# Tuning a nanobody against a cyanobacterial β-N-acetylhexosaminidase

The target is a β-N-acetylhexosaminidase from Cyanobacteriota, or possibly one domain of it.

Target sequence: MAWVFSLSAECGTKQSEAEQFAQYFNQISWTISNGTHSQCRAEIFQDIEENWWCRVCPSGISEIGIDTPESAYLMTEIGIFLYHSLRFAPPFRYALVGMEVDEFRTYSELIEESALVFPGLVLAEAVWQATGSDSVFRSFSLGYVWKPYEGEVYRPLIASPDLKNKLDELLSVG

Starting nanobody (VHH), numbered sequentially along the chain: QVQLQESGGGLVQPGGSLRLSCAASGTDFSSDAMGWYRQAPGKERELVASILSESLIMYAESVEGRFTISRDNVKNTLYLQMNSLKPEDTAMYYCRDTYPSSWGQGTQVTVSS

In silico complex, binder last:
């Protein structure tokens, strides 16, 4: 199964704002700790509420997900670089880094679920106020708050069919 | 409030080098994300390089391998070492502190034969 590790940012109602956001990310790169040169590919799309998103996919990581502790550490490092880069990005309304985070919440869903908090969720101040100004959020940058990112988690039973099978065998003994 | 002062710009031949400095005064910037931007005439300002720590550095692809950003937290100074300069690097260069968000006045870099 292919997994998409990305930064997804909701940029509001104007396509041009999402395009500026995407252009910013398409022009940047970094070298991660294993020596790999990583570069972002950013694409825009529109959600069911007609708000524009940008999905930023970094290169240099496996597309098969977090299948080892080493891949979790690597994705965490890339996540940290994505958040660093986000502090210099053009305006957006809210954003999250993680696996399968494309349009993780539409704006209406985010407002209705204002108590729902993802580690790494970044909110523009106006969105934070609209979601109830929860005090768990800390300053991220001028005009932005976040629930600090906690990294990516290796889960052996999800990542290893062999371990999962052994557990299933154990659990089936009557 | 952070006050930023850029210096080190000038006229240089293609292939030459310059080192830009950005002196910060006011509060501690050692935990701030800092960056260099540039703006050529008639173009939008673009990020050139940014740094949070020695292990958390980002470059625009157009300058990767030629420019090096660094920071001296004791001197409260941000640097940009620019090597192998090209005419397309000609621009006003700005230093930025993202928290609190502030900009310097800029320093002109001109690369021409």
């Amino acid at each position: 199964m292919a997994w998409v590790f990305s930064l997804s940012a909701e940029c509001g109602t104007k396509q041009s704002e999402a395009e500026q956001f995407a252009q910013y990310f398409n022009q940047i790169s970094w070298t991660i700790s294993n020596g790999t040169h990583s570069q972002c590919r950013a694409e825009i799309f529109q959600d069911i509420e007609e708000n524009w998103w940008c999905r930023v996919c970094p290169s240099g990581i496996s597309e098969i997900g977090i299948d080892t502790p080493e891949s979790a550490y690597l994705m965490t490092e890339i996540g940290i670089f994505l958040y660093h880069s986000l502090r210099f990005a053009p305006p957006f309304r809210y954003a999250l880094v993680g696996m399968e985070v494309d349009e993780f919440r539409t704006y209406s869903e985010l407002i209705e679920e204002s108590a729902l908090v993802f580690p790494g969720l970044v909110l523009a101040e106006a969105v934070w106020q609209a979601t109830g100004s929860d005090s768990v959020f800390r300053s991220f940058s001028l005009g932005y708050v976040w629930k600090p990112y906690e990294g990516e988690v290796y889960r052996p039973l999800i990542a290893s069919p062999d371990l999962k099978n052994k557990l299933d065998e154990l659990l089936s003994v009557g | 409030q952070v006050q930023l002062q850029e210096s080190g710009g000038g006229l240089v031949q293609p292939g030459g080098s310059l080192r830009l400095s950005c002196a910060a005064s006011g509060t501690d910037f050692s935990s701030d994300a800092m960056g260099w931007y540039r703006q050529a005439p008639g173009k939008e300002r673009e990020l050139v390089a940014s740094i949070l720590s020695e292990s958390l550095i980002m470059y625009a692809e157009s300058v990767e391998g030629r420019f090096t950003i660094s920071r001296d937290n004791v001197k409260n100074t941000l640097y940009l070492q620019m090597n192998s300069l090209k005419p397309e690097d000609t621009a006003m260069y700005y230093c930025r502190d993202t928290y609190p968000s502030s900009w310097g006045q800029g320093t002109q870099v001109t690369v021409s034969s």

Every structure and every effect on binding described here comes from computation, not experiment.

## The CDR2 and CDR3 loops

The first design carries I57M in the binder's CDR2, where the isoleucine only grazes the target's W30 and F81. Predicted affinity stays about the same. Methionine grazes the same rings, and elsewhere the binder's Y37 loses its hydrogen bond to the backbone of target F88. Either greasy side chain seems adequate for so light a contact, and the starting sequence remains the running best.

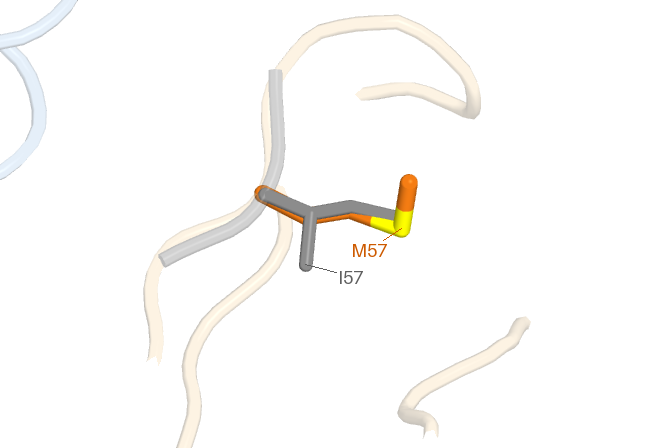
I57M, with no target residue near enough to draw; close-ups show the old side chain in gray, the new one in orange and target residues in blue. These views use one predicted model apiece and draw its polar contacts as dashes; the text goes by what most predictions agree on, which may be fewer bonds.

Next is L52M, also in CDR2, where the leucine brushes H84 and R87 on a target helix. Upon this mutation, the complex is predicted to form less readily. The variant has no reliable placement on the target, so its contacts can't explain why. Perhaps a flexible, unbranched chain is a poor stand-in for leucine's shape. L52 stays.

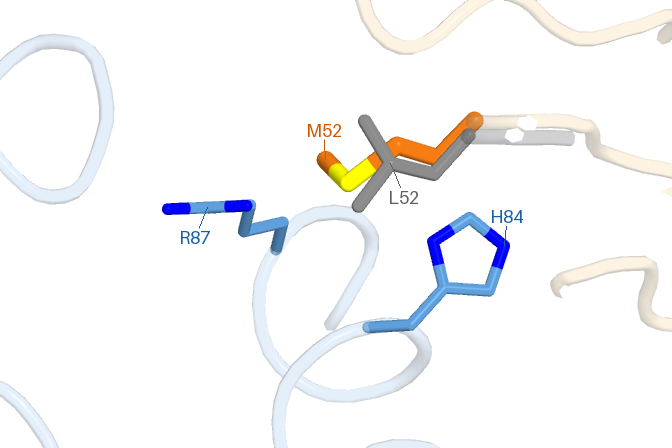
L52M beside the target's H84 and R87.

P100S changes a CDR3 proline that has no lasting contact with the target. The variant is predicted to associate far more readily than the running best, and takes its place. The serine itself only skims target L142, but its neighbors rearrange. Binder T98 now rests against target R87 and forms a backbone-to-backbone hydrogen bond with L142. Binder Y99 settles against target F140, while binder S101 gives up its contact with L142. Proline's ring restricts the backbone, so removing it probably lets the loop lie along the target.

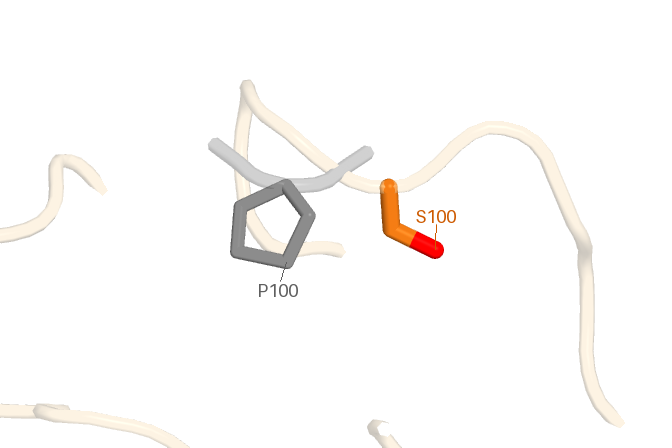
P100S, with no target residue close enough to appear.

## CDR2 along the target's helix

With S100 in place, L52I moves the branch point of the binder leucine that brushes target H84 and R87. The binder appears, in the prediction, to bind far less tightly. Isoleucine actually presses more firmly on H84, so the contacts don't account for the loss. A branch right beside the backbone may disturb the shape of CDR2, and the leucine is kept.

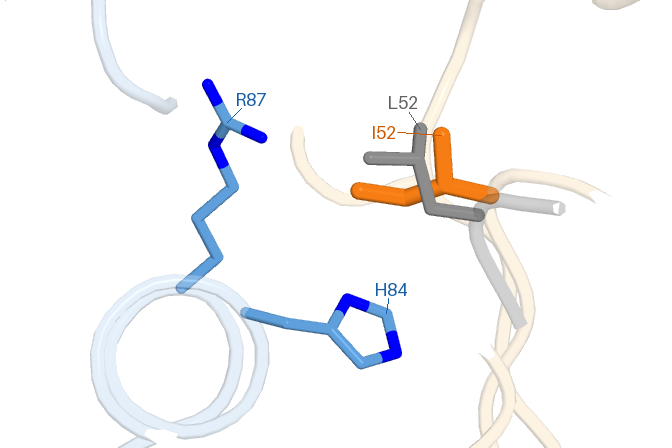
L52I next to target residues H84 and R87.

L56G removes a CDR2 side chain that lies against I80 and F81 on the same target helix. In this variant, predicted recognition of the target is much poorer than in the running best, and no dependable bound arrangement emerges. Glycine leaves nothing to cover these hydrophobic residues and also loosens the backbone, either of which could be costly. The mutation is dropped.

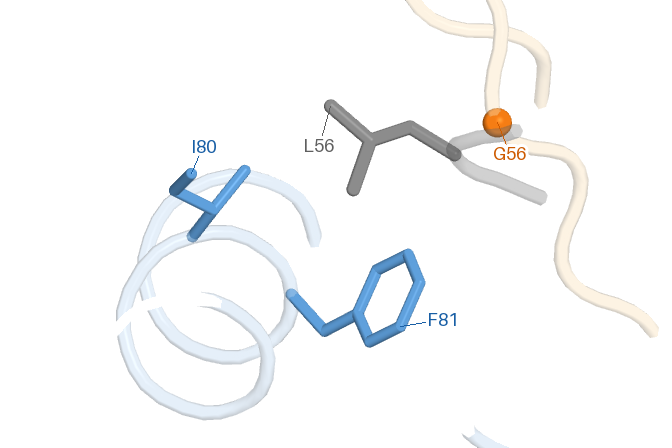
L56G with the target's I80 and F81.

Next door, S55R swaps a small binder serine, in glancing contact with target F81, for a long, positively charged arginine. Modelled affinity holds steady. The arginine makes the same faint contact and finds no new partner, which suggests that it points mostly into solvent. The running best keeps its serine.

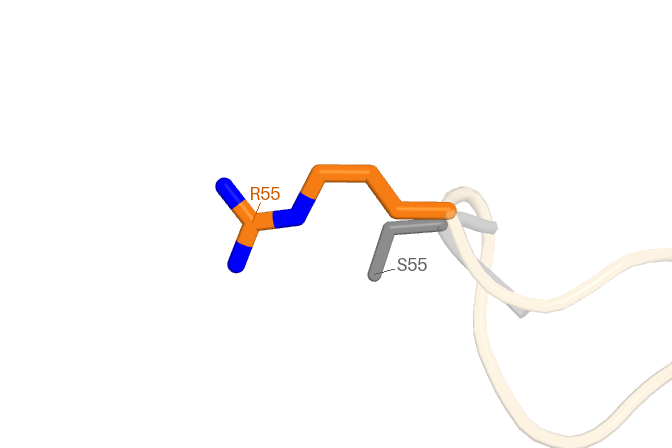
S55R, which has no target residue within drawing range.

## CDR3 and the target's strand

R96P puts a proline at the base of the binder's CDR3, where the arginine lightly touches target L142. Predicted affinity goes down. The proline makes no steady contact, and binder Y99 no longer rests on target F140. That loss a few residues away suggests that the stiffer backbone shifts the loop, although the missing arginine side chain could matter too. R96 is retained.

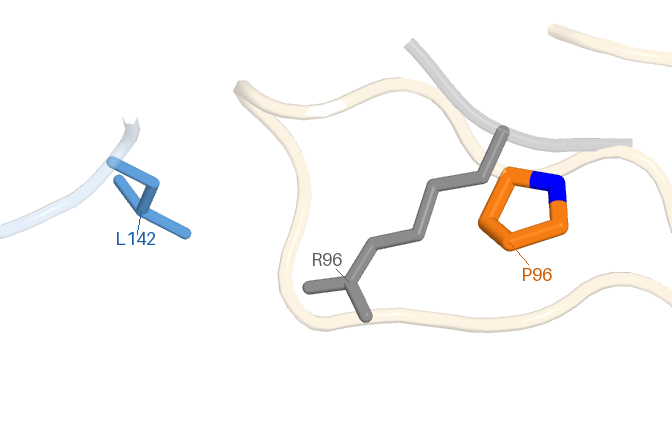
R96P near the target's L142.

Y99K replaces a binder tyrosine that lies against F140 and S141 on a target strand and hydrogen-bonds to the backbone of F140. Upon this mutation, the complex is expected to form about as readily. Lysine keeps only the contact with S141. The ring and its hydrogen bond seem to contribute less than their appearance suggests, but with nothing gained, the running best stands.

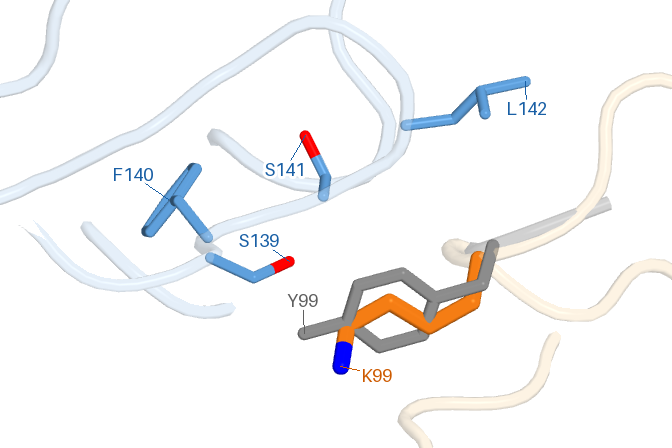
Y99K alongside target S139, F140, S141 and L142.

Y99N tries a short, polar side chain in place of the same tyrosine, with its hold on target F140 and S141. The variant is predicted to associate about as readily as the running best. Asparagine merely skims the target's S139, S141 and L142. CDR3 may depend more on the path of its backbone than on this side chain. The tyrosine stays.

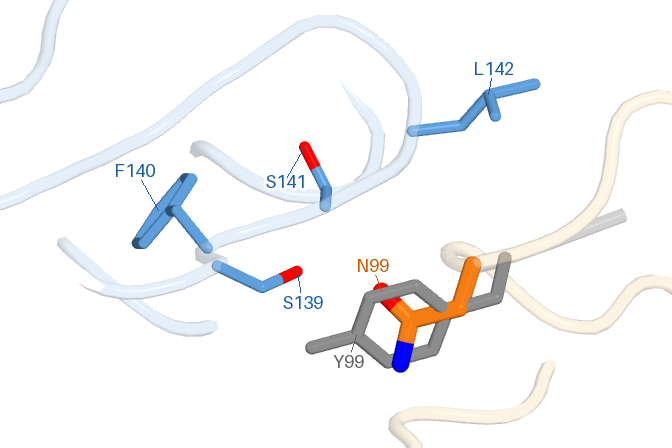
Y99N and the target stretch from S139 to L142.

## Around the target's H84 and F88

S50V alters a serine at the start of the binder's CDR2 that hydrogen-bonds to target H84 and sits against F88. With valine, the binder is predicted to bind much less tightly, and it cannot be placed on the target with confidence. Valine has no hydroxyl to offer the histidine and is bulkier than serine, so it may both remove a polar link and crowd a snug site. The serine is kept.

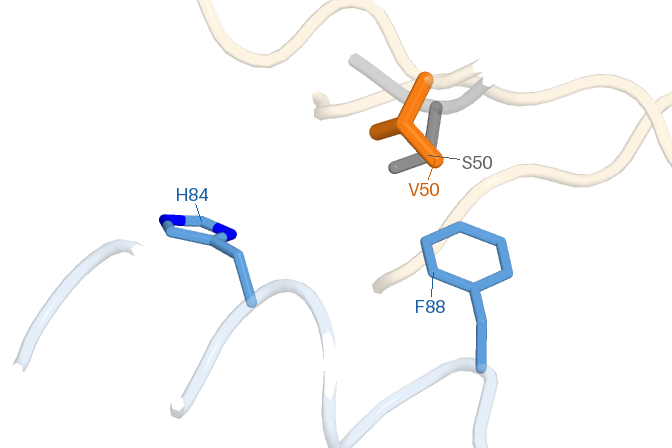
S50V beside the target's H84 and F88.

M34L is in the binder's CDR1, where the methionine makes only marginal contact with target F88. Computed recognition of the target is about equal to that of the running best. Leucine's contact with F88 is just as marginal. This position usually faces into a nanobody's core, where a similar hydrophobic residue can plausibly do the same job. The mutation is not carried forward.

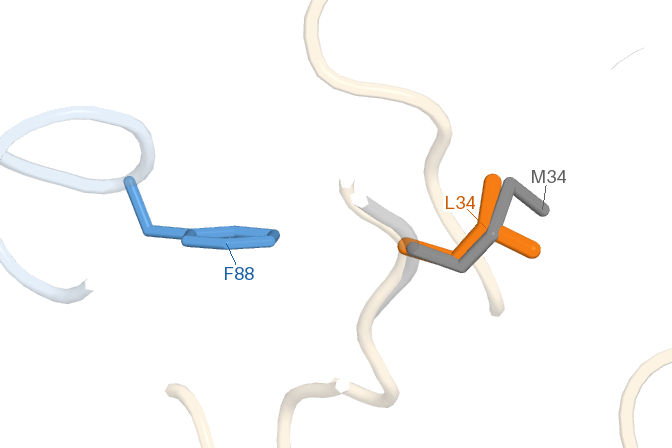
M34L with target residue F88.

L52V shortens the binder leucine at the edge of target H84 and R87. Predicted affinity falls. Like isoleucine, valine sits more firmly against H84, and again that contact fails to explain the outcome. Methionine, isoleucine and valine are all hydrophobic and all fare worse, so the position seems to need leucine's particular shape. L52 remains.

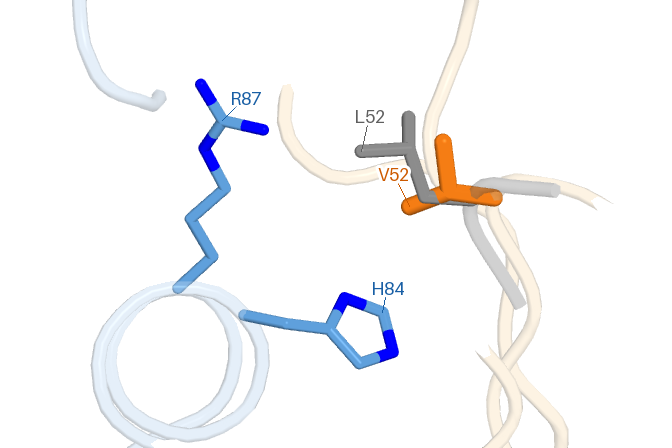
L52V next to the target's H84 and R87.

## CDR3 beside the target's S141 and L142

Y99L offers an aliphatic substitute for the binder tyrosine that lies on target F140 and S141 and bonds to the F140 backbone. Predicted affinity is essentially unchanged. Leucine holds on to S141 alone, and elsewhere binder E61 loses contact with target Q39. Charged, polar and hydrophobic replacements have now all proved comparable, so the position appears permissive. The running best keeps Y99.

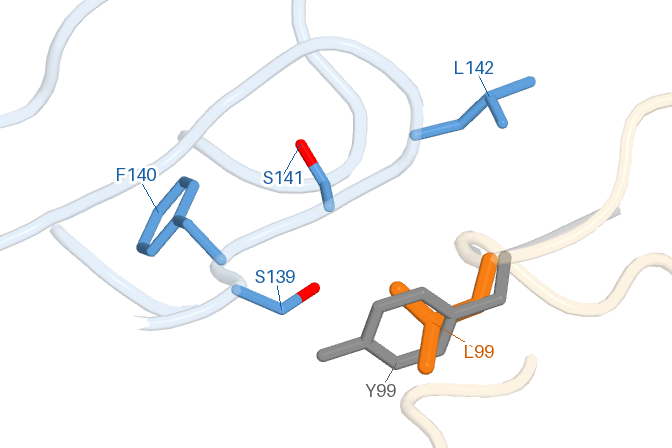
Y99L alongside the target's S139, F140, S141 and L142.

S100T adds a methyl group to the binder serine that skims target L142. Upon this mutation, the complex is predicted to form about as readily. Threonine skims L142 in the same way. This fits the idea that the earlier gain came from releasing the proline's constraint more than from anything unique to serine. S100 stays.

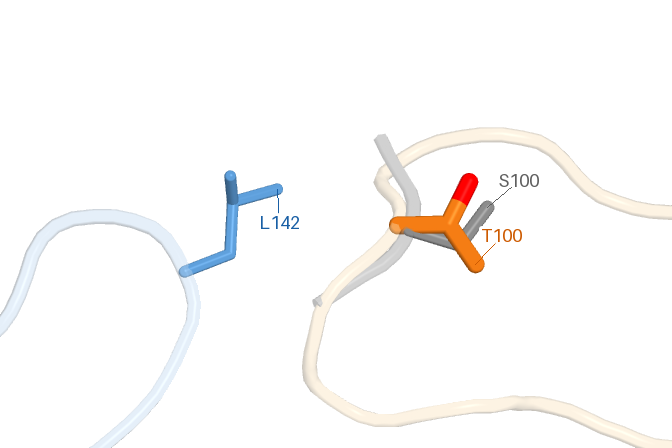
S100T near target residue L142.

## CDR2 between the target's helix and strand

M58H changes a binder methionine that spans I28 on a target strand and S85 on the helix. The variant is predicted to associate less readily than the running best. Histidine leaves those partners for the target's W30, F81 and H84, and binder E61 loses its contact with target Q39. A rigid, polar ring may be an awkward fit in this largely hydrophobic patch, even with aromatic neighbors. The mutation is set aside.

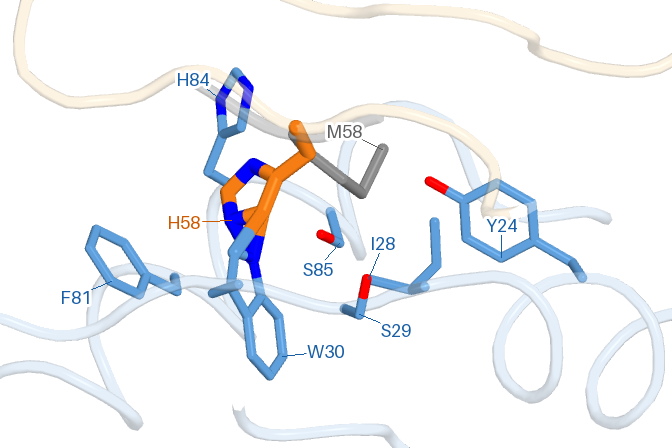
M58H among target residues including I28, W30, F81, H84 and S85.

L56I reshapes the binder leucine that covers target I80 and F81. With isoleucine, the binder appears in the model to bind more tightly, and this design becomes the running best. The new side chain keeps both contacts and also reaches target H84. Together with the glycine result, this suggests that the helix favors hydrophobic bulk here, and that isoleucine's shape fits it better. The same swap was costly at binder position 52, so a conservative mutation has to be judged site by site.

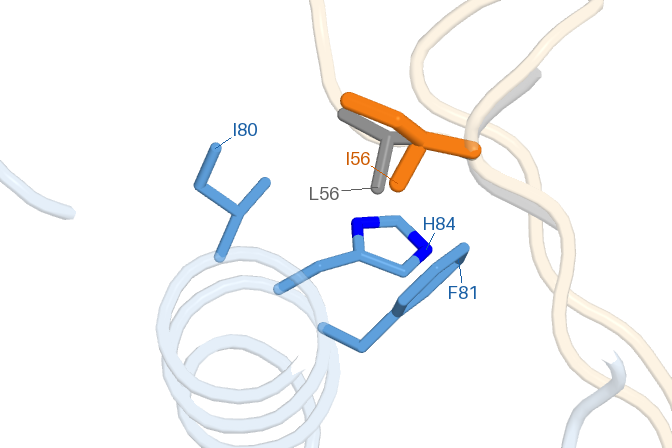
L56I against the target's I80, F81 and H84.

On that background, S50E places a glutamate where the binder's serine hydrogen-bonds to target H84 and nestles against F88. Predicted recognition is far poorer than in the running best, and the variant finds no trustworthy pose. Glutamate can accept hydrogen bonds, but it is long and its charge is costly to bury. As with valine, the likely lesson is that this spot suits something small with a hydroxyl. S50 is retained.

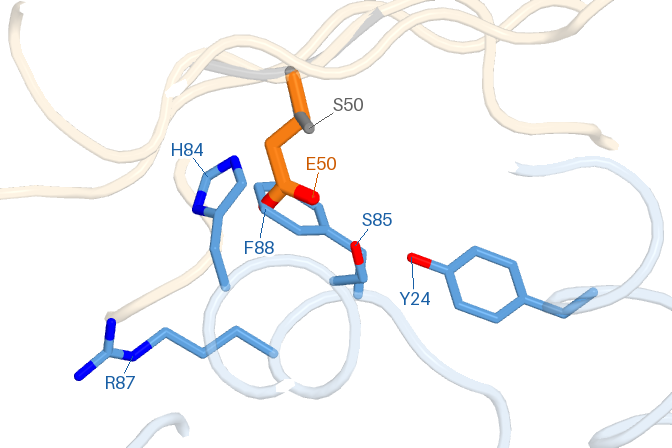
S50E, laid onto the earlier design's pose, with target residues including H84, S85, R87 and F88.

M58V trims the binder methionine that stretches between target I28 and S85 to a compact, branched side chain. Predicted affinity rises sharply, and the mutation joins the running best. Valine keeps I28, leaves S85 and adds the target's W30 and H84. The binder gains contacts elsewhere too: Y37 hydrogen-bonds to the backbone of target F88, Y59 pairs backbone to backbone with target S29, and E61 rests against target Q27. Both hydrogen bonds were present in the starting design and are recovered here. A small nonpolar residue probably lets the surfaces seat more closely than methionine or histidine allows.

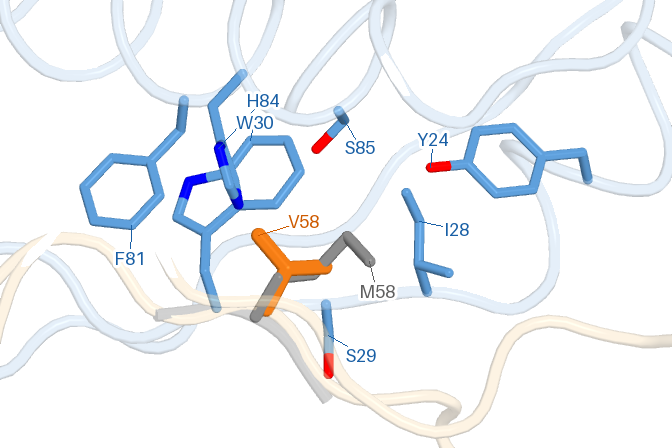
M58V among target residues including I28, S29, W30, H84 and S85.

## The assembled interface

The best design overall combines P100S, L56I and M58V. It is predicted to bind far better than the starting nanobody, and its interface is modelled with confidence.

Final sequence: QVQLQESGGGLVQPGGSLRLSCAASGTDFSSDAMGWYRQAPGKERELVASILSESIIVYAESVEGRFTISRDNVKNTLYLQMNSLKPEDTAMYYCRDTYSSSWGQGTQVTVSS

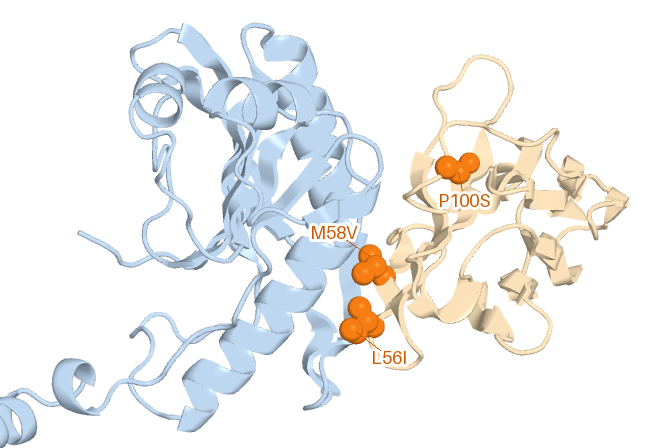
The whole final complex, with the target in pale blue, the binder in pale orange and the side chains that differ from the start as orange spheres.

## What this target wants from a binder

The predictions favor a binder that wraps the target's helix from I80 to F88. Target F88 is surrounded by the binder's A33, Y37, L47, S50 and T98, of which only S50 was varied. That position favors a small serine able to hydrogen-bond to target H84. The rest of the CDR2 contact with the helix calls for precisely shaped hydrophobic side chains: leucine at 52, isoleucine at 56 over target I80 and F81, and valine at 58 against target I28, W30 and H84.

On either side, the modelled interface relies on backbone hydrogen bonds. Binder Y59 and E61 pair with target S29 and Q27, and binder T98 pairs with target L142. The predictions favor serine or threonine at binder position 100, probably because they leave CDR3 free to make that approach. Binder positions 34, 55, 57 and 99 tolerate the substitutions tried but gain nothing from them.

The predictions argue against proline at binder positions 96 and 100, valine or glutamate at 50, glycine at 56, histidine at 58, and even close relatives of leucine at 52.